A cysteine on a strand of the bacterial UPF0102 protein HRUBRA_02194 marks the site considered here, along with a helix rich in alanine and arginine and a loop bearing a methionine. The binder is a nanobody. All structures and changes in binding come from computation, not experiment.

Target sequence: MPNGDDYEAATARWLAARGSRILTRNYRCRAGELDIVALAGGQLRFVEVRARSNPRFASAAASVDARKQDRLRRTAAHFLACRWRGAMPPCRFDVVVWEPDAQSGKLRPRLIENAF

Starting nanobody: QVQLVETGGGLVQAGGSLRLSCAASGRTISNFIIAWFRQAPGTEREFVALIDADGGTDYADSVKGRFVISRDNDKNMAYLQMNSLKSEDTAIYYCGAYRIGPGSGGKGYEPLAYWGQGTQVTVSS

In silico complex, binder last:
């Protein structure tokens, strides 16, 4: 099974195959880190990548607690201030969870739009 | 609404110093990222420095070690101390305030960004 870096790369490829333009990966500032920043349909999507071998945790965005959510929002604002040029776009925060498929047991990605 | 006003620009000799101020009104900016940008004639706006709500800073490579950004949340102010000025620092300097806020109707997020009108800095050789 891929390690954490492998899941992030797999997610970026998966999003790109579905029409997203990957702008950056692993954007860091003092406030935190953004795993993937993608653009689709004029909307910025800040994507957190999670890998769960236990299906009990796959249904919850609970792994992004309130403090992490705040750090992600602040890091996204930092990205916009430093890296974005032009009119301010709408944005959202998504989670991609790699979890076992109920039928095959293989880890598959599942997108949780507007996770918070 | 947030209104931002830059002051402190002017004419200075190379090697000199200036301190720019960014005054905010309308609402507190304590939870905003404050950033300085600059634009010289015939160029695109260039990132200079930022300070986040908890005091973390970042700088463009061209100004590292010479410029210091700071904020005073009690006064709703931010500052850019510019030292060892060079002729290539000549530009209009803009203050911006940035925050991610919820979108209308609770769907997604809409960034909030406000800019001032700018203050001219001219560095003579």
């Amino acid at each position: 099974m891929p390690n954490g870096d492998d899941y992030e790369a797999a997610t970026a490829r998966w999003l790109a195959a579905r029409g997203s333009r990957i702008l950056t990966r692993n954007y860091r500032c003092r406030a935190g880190e953004l795993d993937i920043v993608a653009l689709a349909g004029g909307q910025l999507r800040f994507v957190e990548v999670r890998a769960r071998s236990n299906p009990r945790f796959a249904s919850a965005a609970a792994s992004v607690d309130a403090r992490k959510q705040d750090r992600l929002r602040r890091t996204a604002a930092h990205f916009l201030a430093c890296r974005w040029r032009g009119a301010m776009p709408p944005c959202r925060f998504d989670v991609v969870v790699w979890e076992p498929d109920a039928q095959s047991g293989k880890l598959r990605p599942r997108l949780i739009e507007n996770a918070f | 609404q947030v209104q931002l006003v830059e002051t402190g620009g002017g004419l200075v000799q190379a090697g000199g110093s200036l301190r720019l101020s960014c005054a905010a009104s309308g609402r507190t900016i304590s939870n905003f990222i404050i950033a300085w940008f600059r634009q010289a004639p015939g160029t695109e706006r260039e990132f200079v420095a930022l300070i986040d709500a908890d005091g973390g800073t970042d700088y463009a490579d061209s100004v590292k070690g010479r410029f210091v950004i700071s904020r005073d949340n009690d006064k709703n102010m931010a500052y850019l101390q510019m030292n060892s000025l060079k002729s290539e620092d000549t530009a209009i300097y803009y203050c911006g305030a940035y925050r991610i806020g919820p979108g209308s109707g609770g769907k997604g997020y809409e960034p909030l960004a406000y800019w001032g009108q700018g203050t001219q800095v001219t560095v003579s050789s």

Numbering is sequential along each chain, not by an antibody scheme. Edits are always to the nanobody, and each variant is compared with the working design, the best so far.

## Y109->D

The CDR3 edit Y109->D gives a far poorer predicted binder and is discarded. Y109 lies against target R73, C91, F93 and F116, hydrogen bonds to R73, and pairs its backbone with that of C91. With aspartate, no reliable pose emerges. A short, charged side chain is probably a poor match for this largely nonpolar patch.

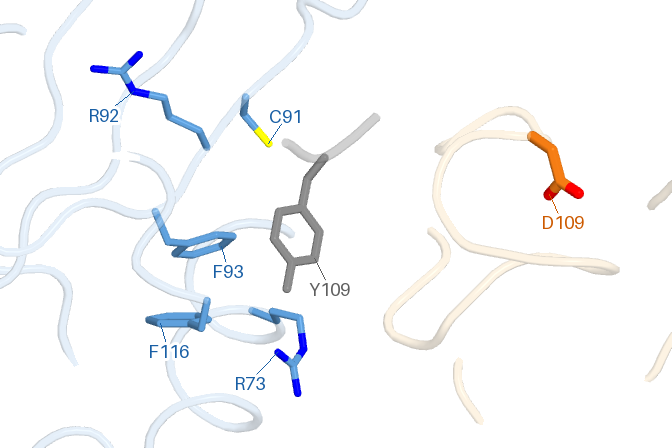
Y109->D laid onto the earlier design's pose near R73, C91, F93 and F116, with the old side chain gray, the new one orange and target residues blue. Dashes in these pictures mark polar contacts in a single prediction; the text follows the consensus of the predictions, so the two can differ.

## A113->R

A113->R, also in CDR3, is predicted to be beneficial and enters the working design. Alanine touches only target M88. Arginine keeps that contact and hydrogen bonds to the backbone of target G86, although nanobody Y98 loses touch with M88. The gain plausibly comes from a side chain long enough to lie along the methionine and still reach the loop's backbone.

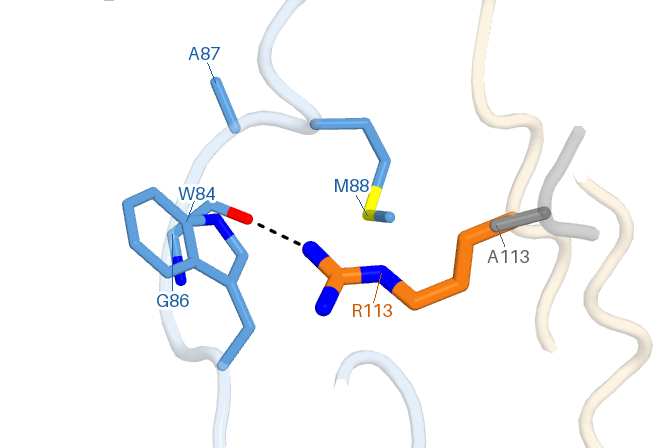
A113->R beside target G86 and M88.

## L50->Y, D52->M and Y109->I

Combining L50->Y and D52->M in CDR2 with Y109->I is predicted to be strongly deleterious, and none is kept. In the working design, L50 rests on target H78, D52 forms a salt bridge with target R74, and Y109 covers the patch around target C91. The variant has no dependable pose, so its contacts cannot show which edit does the harm.

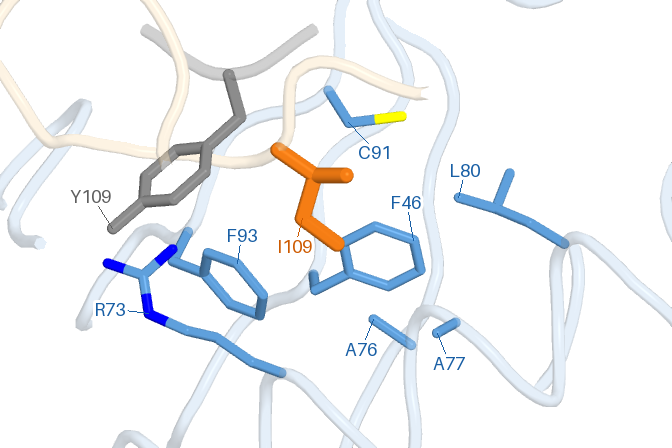
Y109->I with target R73, C91 and F93.

## Y98->F

In CDR3, Y98->F is predicted to be neutral, so tyrosine stays. Y98 contacts L80 and A81 on the target helix, while phenylalanine retains only A81. The hydroxyl appears to contribute little beside these nonpolar residues.

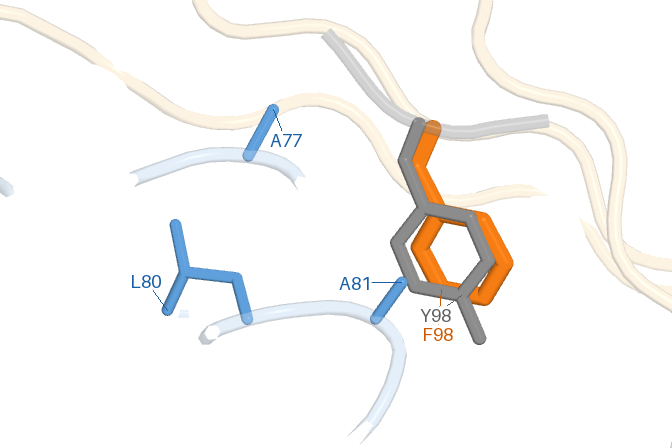
Y98->F next to target L80 and A81.

## I33->Q, D54->N and D58->K

The variant with I33->Q in CDR1 and D54->N and D58->K in CDR2 is predicted to bind worse and is set aside. Q33 keeps isoleucine's contacts with target A77 and H78 and adds a hydrogen bond to the H78 backbone. N54 removes a like-charge pairing with target D70 but only grazes target R74, with which D54 forms a salt bridge. At position 58, contact shifts from target R30 to H78 and C82. The loss cannot be assigned to any one edit.

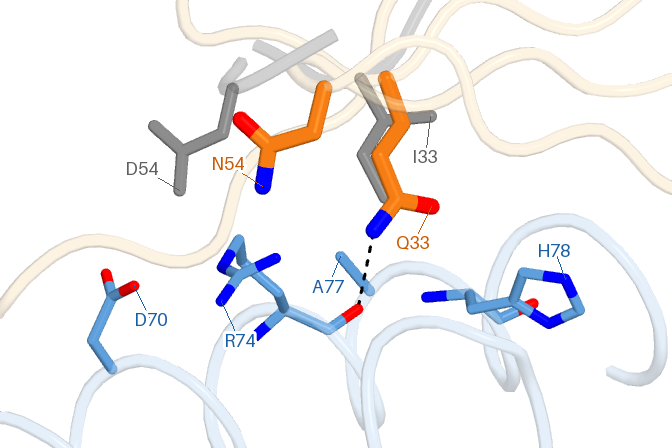
I33->Q and D54->N among target D70, R74, A77 and H78.

## R113->N

R113->N yields a poorer predicted binder, and arginine remains. Asparagine still touches target M88 but makes no hydrogen bond to G86, presumably because it is too short. A salt bridge appearing between nanobody E44 and target R85 does not make up the difference.

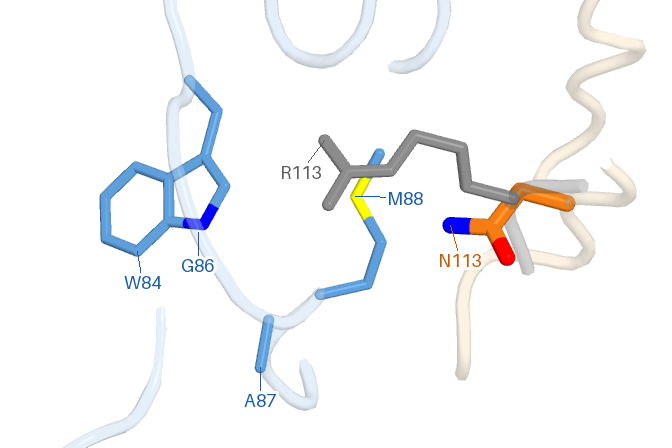
R113->N at the target loop containing G86 and M88.

## Y109->K

With Y109->K, the nanobody is predicted to bind worse, and the edit is dropped. Of tyrosine's target partners, lysine keeps only F93, and the backbone pairing with C91 disappears. Nearby, nanobody P111 loses target P89 and P90. Both charges now fare badly here, which suggests that the patch prefers an uncharged side chain.

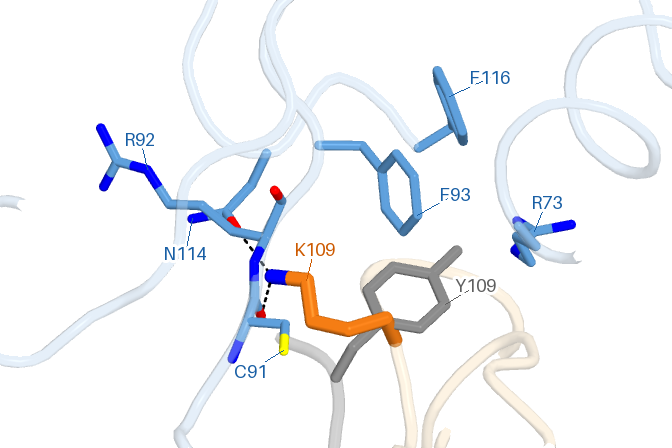
Y109->K with target R73, C91, F93 and F116.

## P111->E

The CDR3 edit P111->E is predicted to be highly deleterious and is not adopted. Proline nestles among target L80, M88, P89, P90 and C91, whereas the glutamate variant cannot be placed with confidence. The edit probably forces a charge into nonpolar surroundings, and it also removes a ring that restrains the CDR3 backbone.

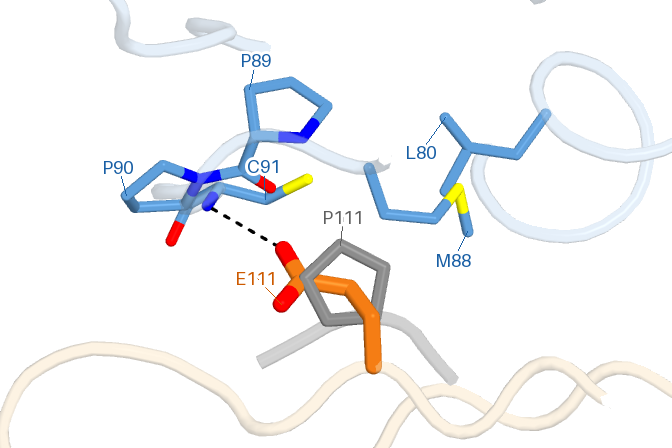
P111->E amid target L80, M88, P89, P90 and C91.

## L50->I, D54->E and Y109->F

Together, L50->I, D54->E and Y109->F make a poorer predicted binder, leaving the working design unchanged. Much is preserved: I50 still touches target H78, E54 still pairs with R74, and F109 retains C91, F93 and F116, including the backbone bond. F109 does lose target R73, and nanobody P111 loses P90. These modest differences do not identify a responsible edit.

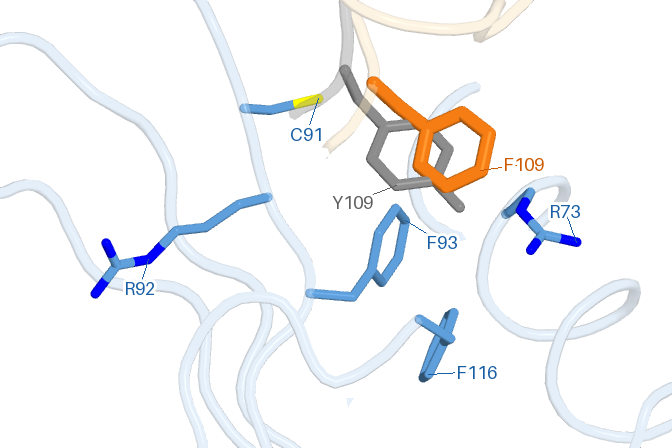
Y109->F facing target R73, C91, F93 and F116.

## I33->K

I33->K is predicted to bind worse, so isoleucine is retained. Lysine maintains the contacts with target A77 and H78, and it also touches R74 and hydrogen bonds to its backbone. However, nanobody Y98 and P111 lose target L80 and P90, respectively. A positive charge beside an arginine may cost more than the new bond returns.

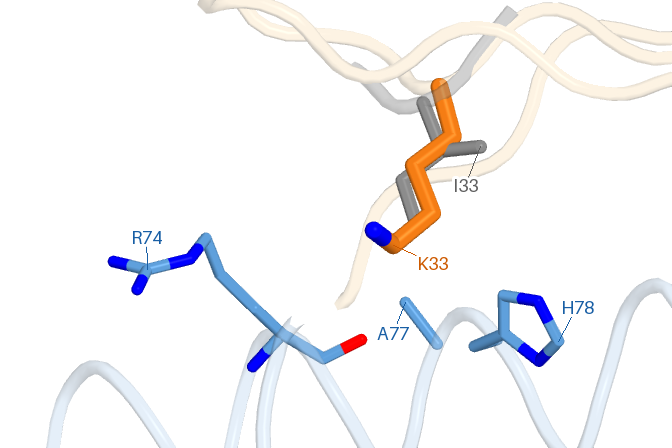
I33->K against target R74, A77 and H78.

## P111->F

P111->F is predicted to be deleterious and goes no further. Phenylalanine holds on to target L80 and M88 and reaches A77, but gives up P89, P90 and C91. Nonpolar character alone is evidently not enough. Taken with the glutamate variant, this suggests that proline's compact, rigid shape matters.

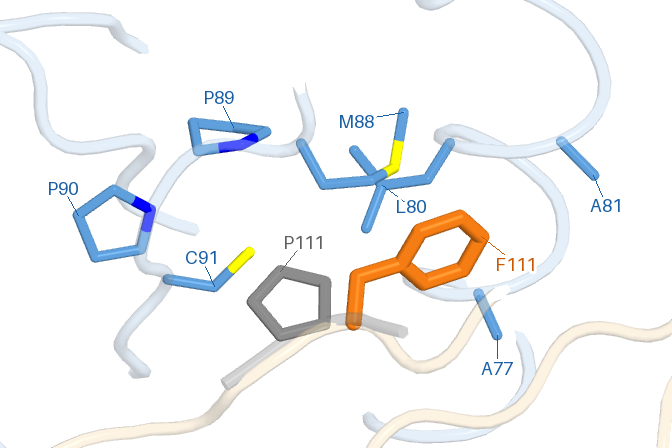
P111->F with target A77, L80, M88, P89, P90 and C91.

## T57->N

The CDR2 edit T57->N leaves predicted binding about the same and is not kept. The backbone of T57 hydrogen bonds to target R30. Asparagine preserves this bond and adds one from its side chain. The addition may be worth little because water can satisfy the same groups.

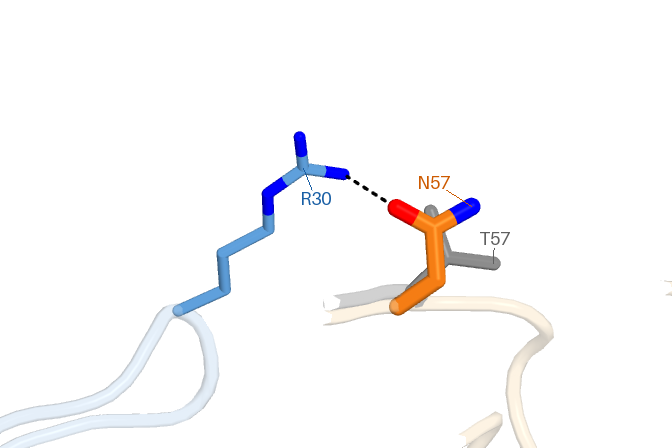
T57->N beside target R30.

## D54->T

D54->T is predicted to be neutral, and aspartate stays. Threonine makes only marginal contact with target R74, giving up the salt bridge, but it also avoids placing a negative charge near target D70. The two effects may cancel, or both may be small.

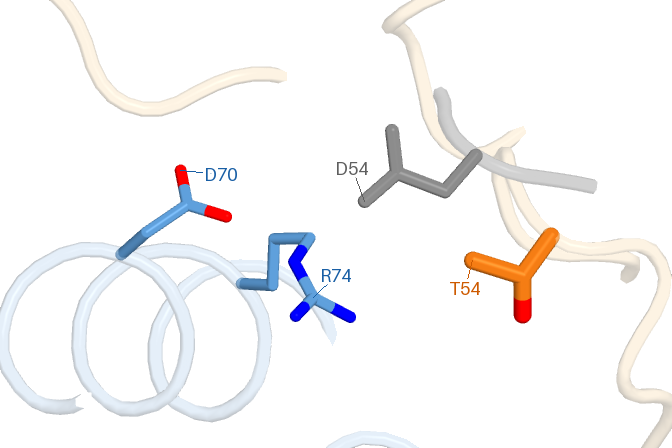
D54->T near target D70 and R74.

## T57->D

T57->D is neither a better nor a poorer predicted binder, so threonine remains. A salt bridge with target R30 replaces the backbone hydrogen bond. As with asparagine, a side-chain interaction with this arginine seems to offer no net advantage.

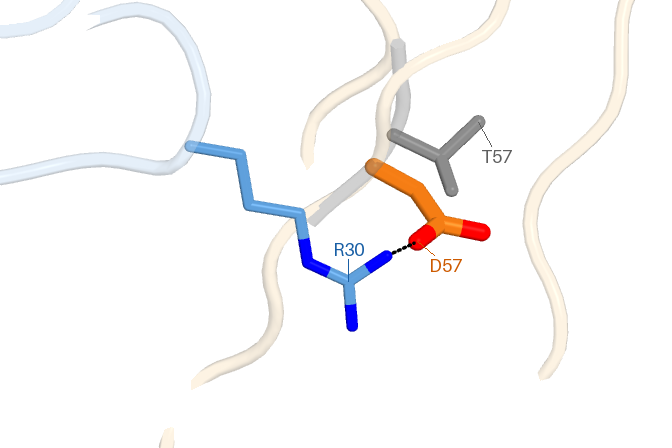
T57->D with target R30.

## R113->Y

The R113->Y variant is predicted to bind worse and is rejected. Tyrosine lies against target M88 without bonding to G86, and nanobody P111 loses target P90 and C91. Alanine, asparagine and tyrosine all touch M88, yet all trail arginine. This points to the backbone hydrogen bond as arginine's advantage.

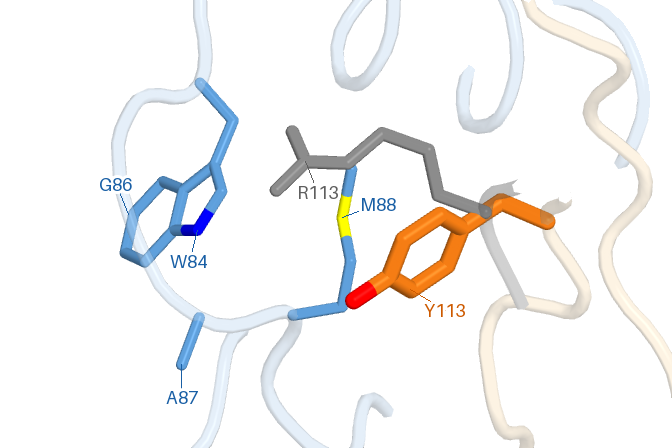
R113->Y alongside target G86 and M88.

## Y98->W, I100->V and S104->P

The CDR3 edits Y98->W, I100->V and S104->P produce a far better predicted binder, and all three join the working design. W98 sets a larger ring against the same target residues, L80 and A81. V100 keeps target A76 and A77 while exchanging L80 and C91 for F93. Position 104 has no consistent target contact before or after, and nanobody E44 gains a salt bridge with target R85. Tryptophan and valine may fit the helix more closely, and proline may stiffen the loop, but no variant separates these contributions.

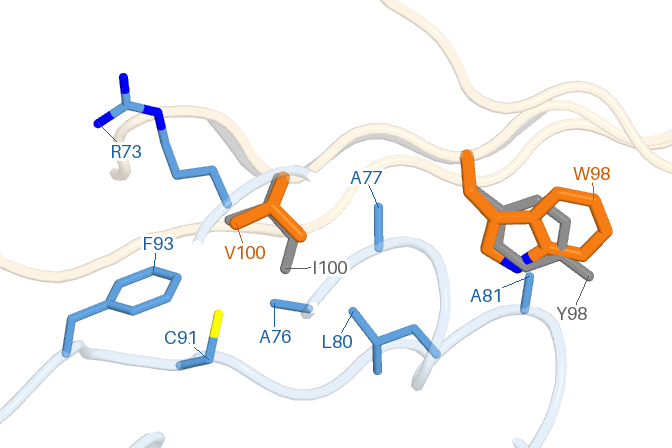
Y98->W and I100->V against target A76, A77, L80, A81 and F93.

## D54->L

D54->L is predicted to be neutral and is not carried forward. Leucine rests against target R74 in place of the salt bridge. Together with the threonine result, this implies that position 54 does not need a charge.

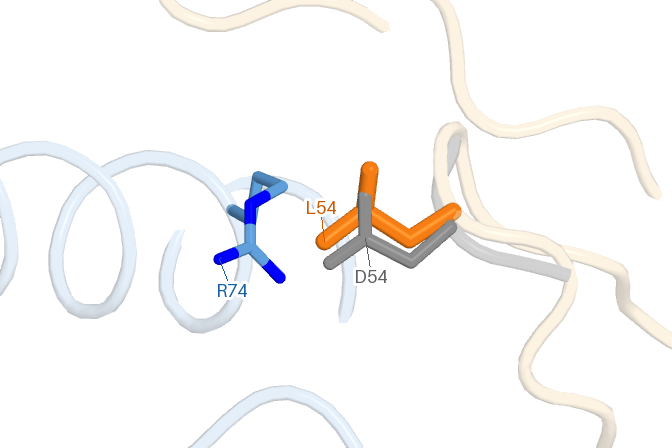
D54->L next to target R74.

## Y109->V

Y109->V gives a better predicted binder and becomes part of the working design. Valine contacts target C91, R92 and F93, giving up tyrosine's contacts with R73 and F116 and the backbone pairing with C91. Nanobody G101 now hydrogen bonds to R73 through its backbone, while P111 loses target L80 and P89. The smaller nonpolar side chain may let CDR3 settle differently against the strand. The earlier losses with isoleucine and phenylalanine involve other edits and a different CDR3, so valine's advantage may depend on its neighbors.

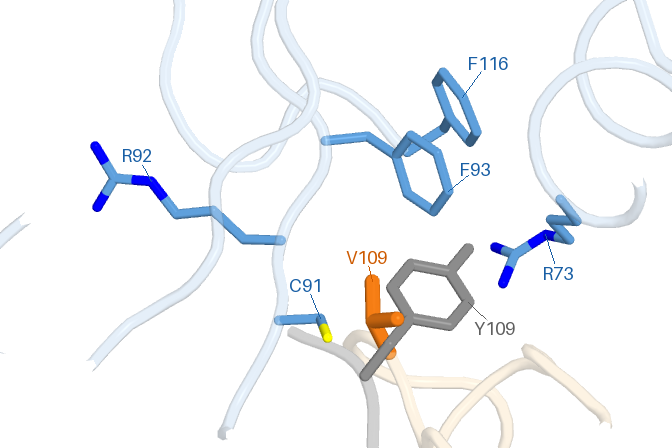
Y109->V with target R73, C91, R92, F93 and F116.

## The final design

The best design carries Y98->W, I100->V, S104->P, Y109->V and A113->R. It is predicted to bind far better than the starting nanobody, and its interface is modelled with confidence.

Final sequence: QVQLVETGGGLVQAGGSLRLSCAASGRTISNFIIAWFRQAPGTEREFVALIDADGGTDYADSVKGRFVISRDNDKNMAYLQMNSLKSEDTAIYYCGAWRVGPGPGGKGVEPLRYWGQGTQVTVSS

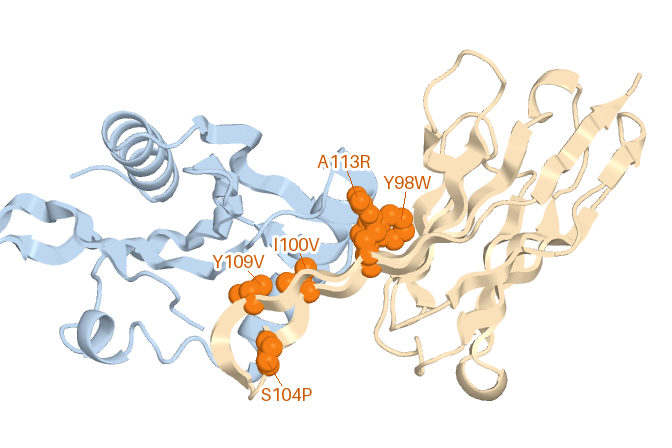
The final complex, with the target pale blue, the nanobody pale orange and side chains that differ from the start as orange spheres.

## What the target wants

The predictions favor a largely nonpolar CDR3 surface spanning the target's helix, strand and loop. W98 covers target L80 and A81, and V100 meets A76, A77 and F93, although these two are supported only as a set with P104. Position 109 favors an uncharged side chain against target C91 to F93, with valine preferred to tyrosine in the final setting. Position 111 favors compact proline against target M88 and C91, and position 113 favors arginine, which lies along M88 and bonds to the G86 backbone. In CDR1, isoleucine at 33 suits target A77 and H78.

The same predictions argue against charge at 109, glutamate or a bulky ring at 111, lysine at 33, and any of the tested alternatives to arginine at 113. Positions 54 and 57 are more tolerant: removing the salt bridge to target R74 or adding one to R30 leaves predicted binding essentially unchanged.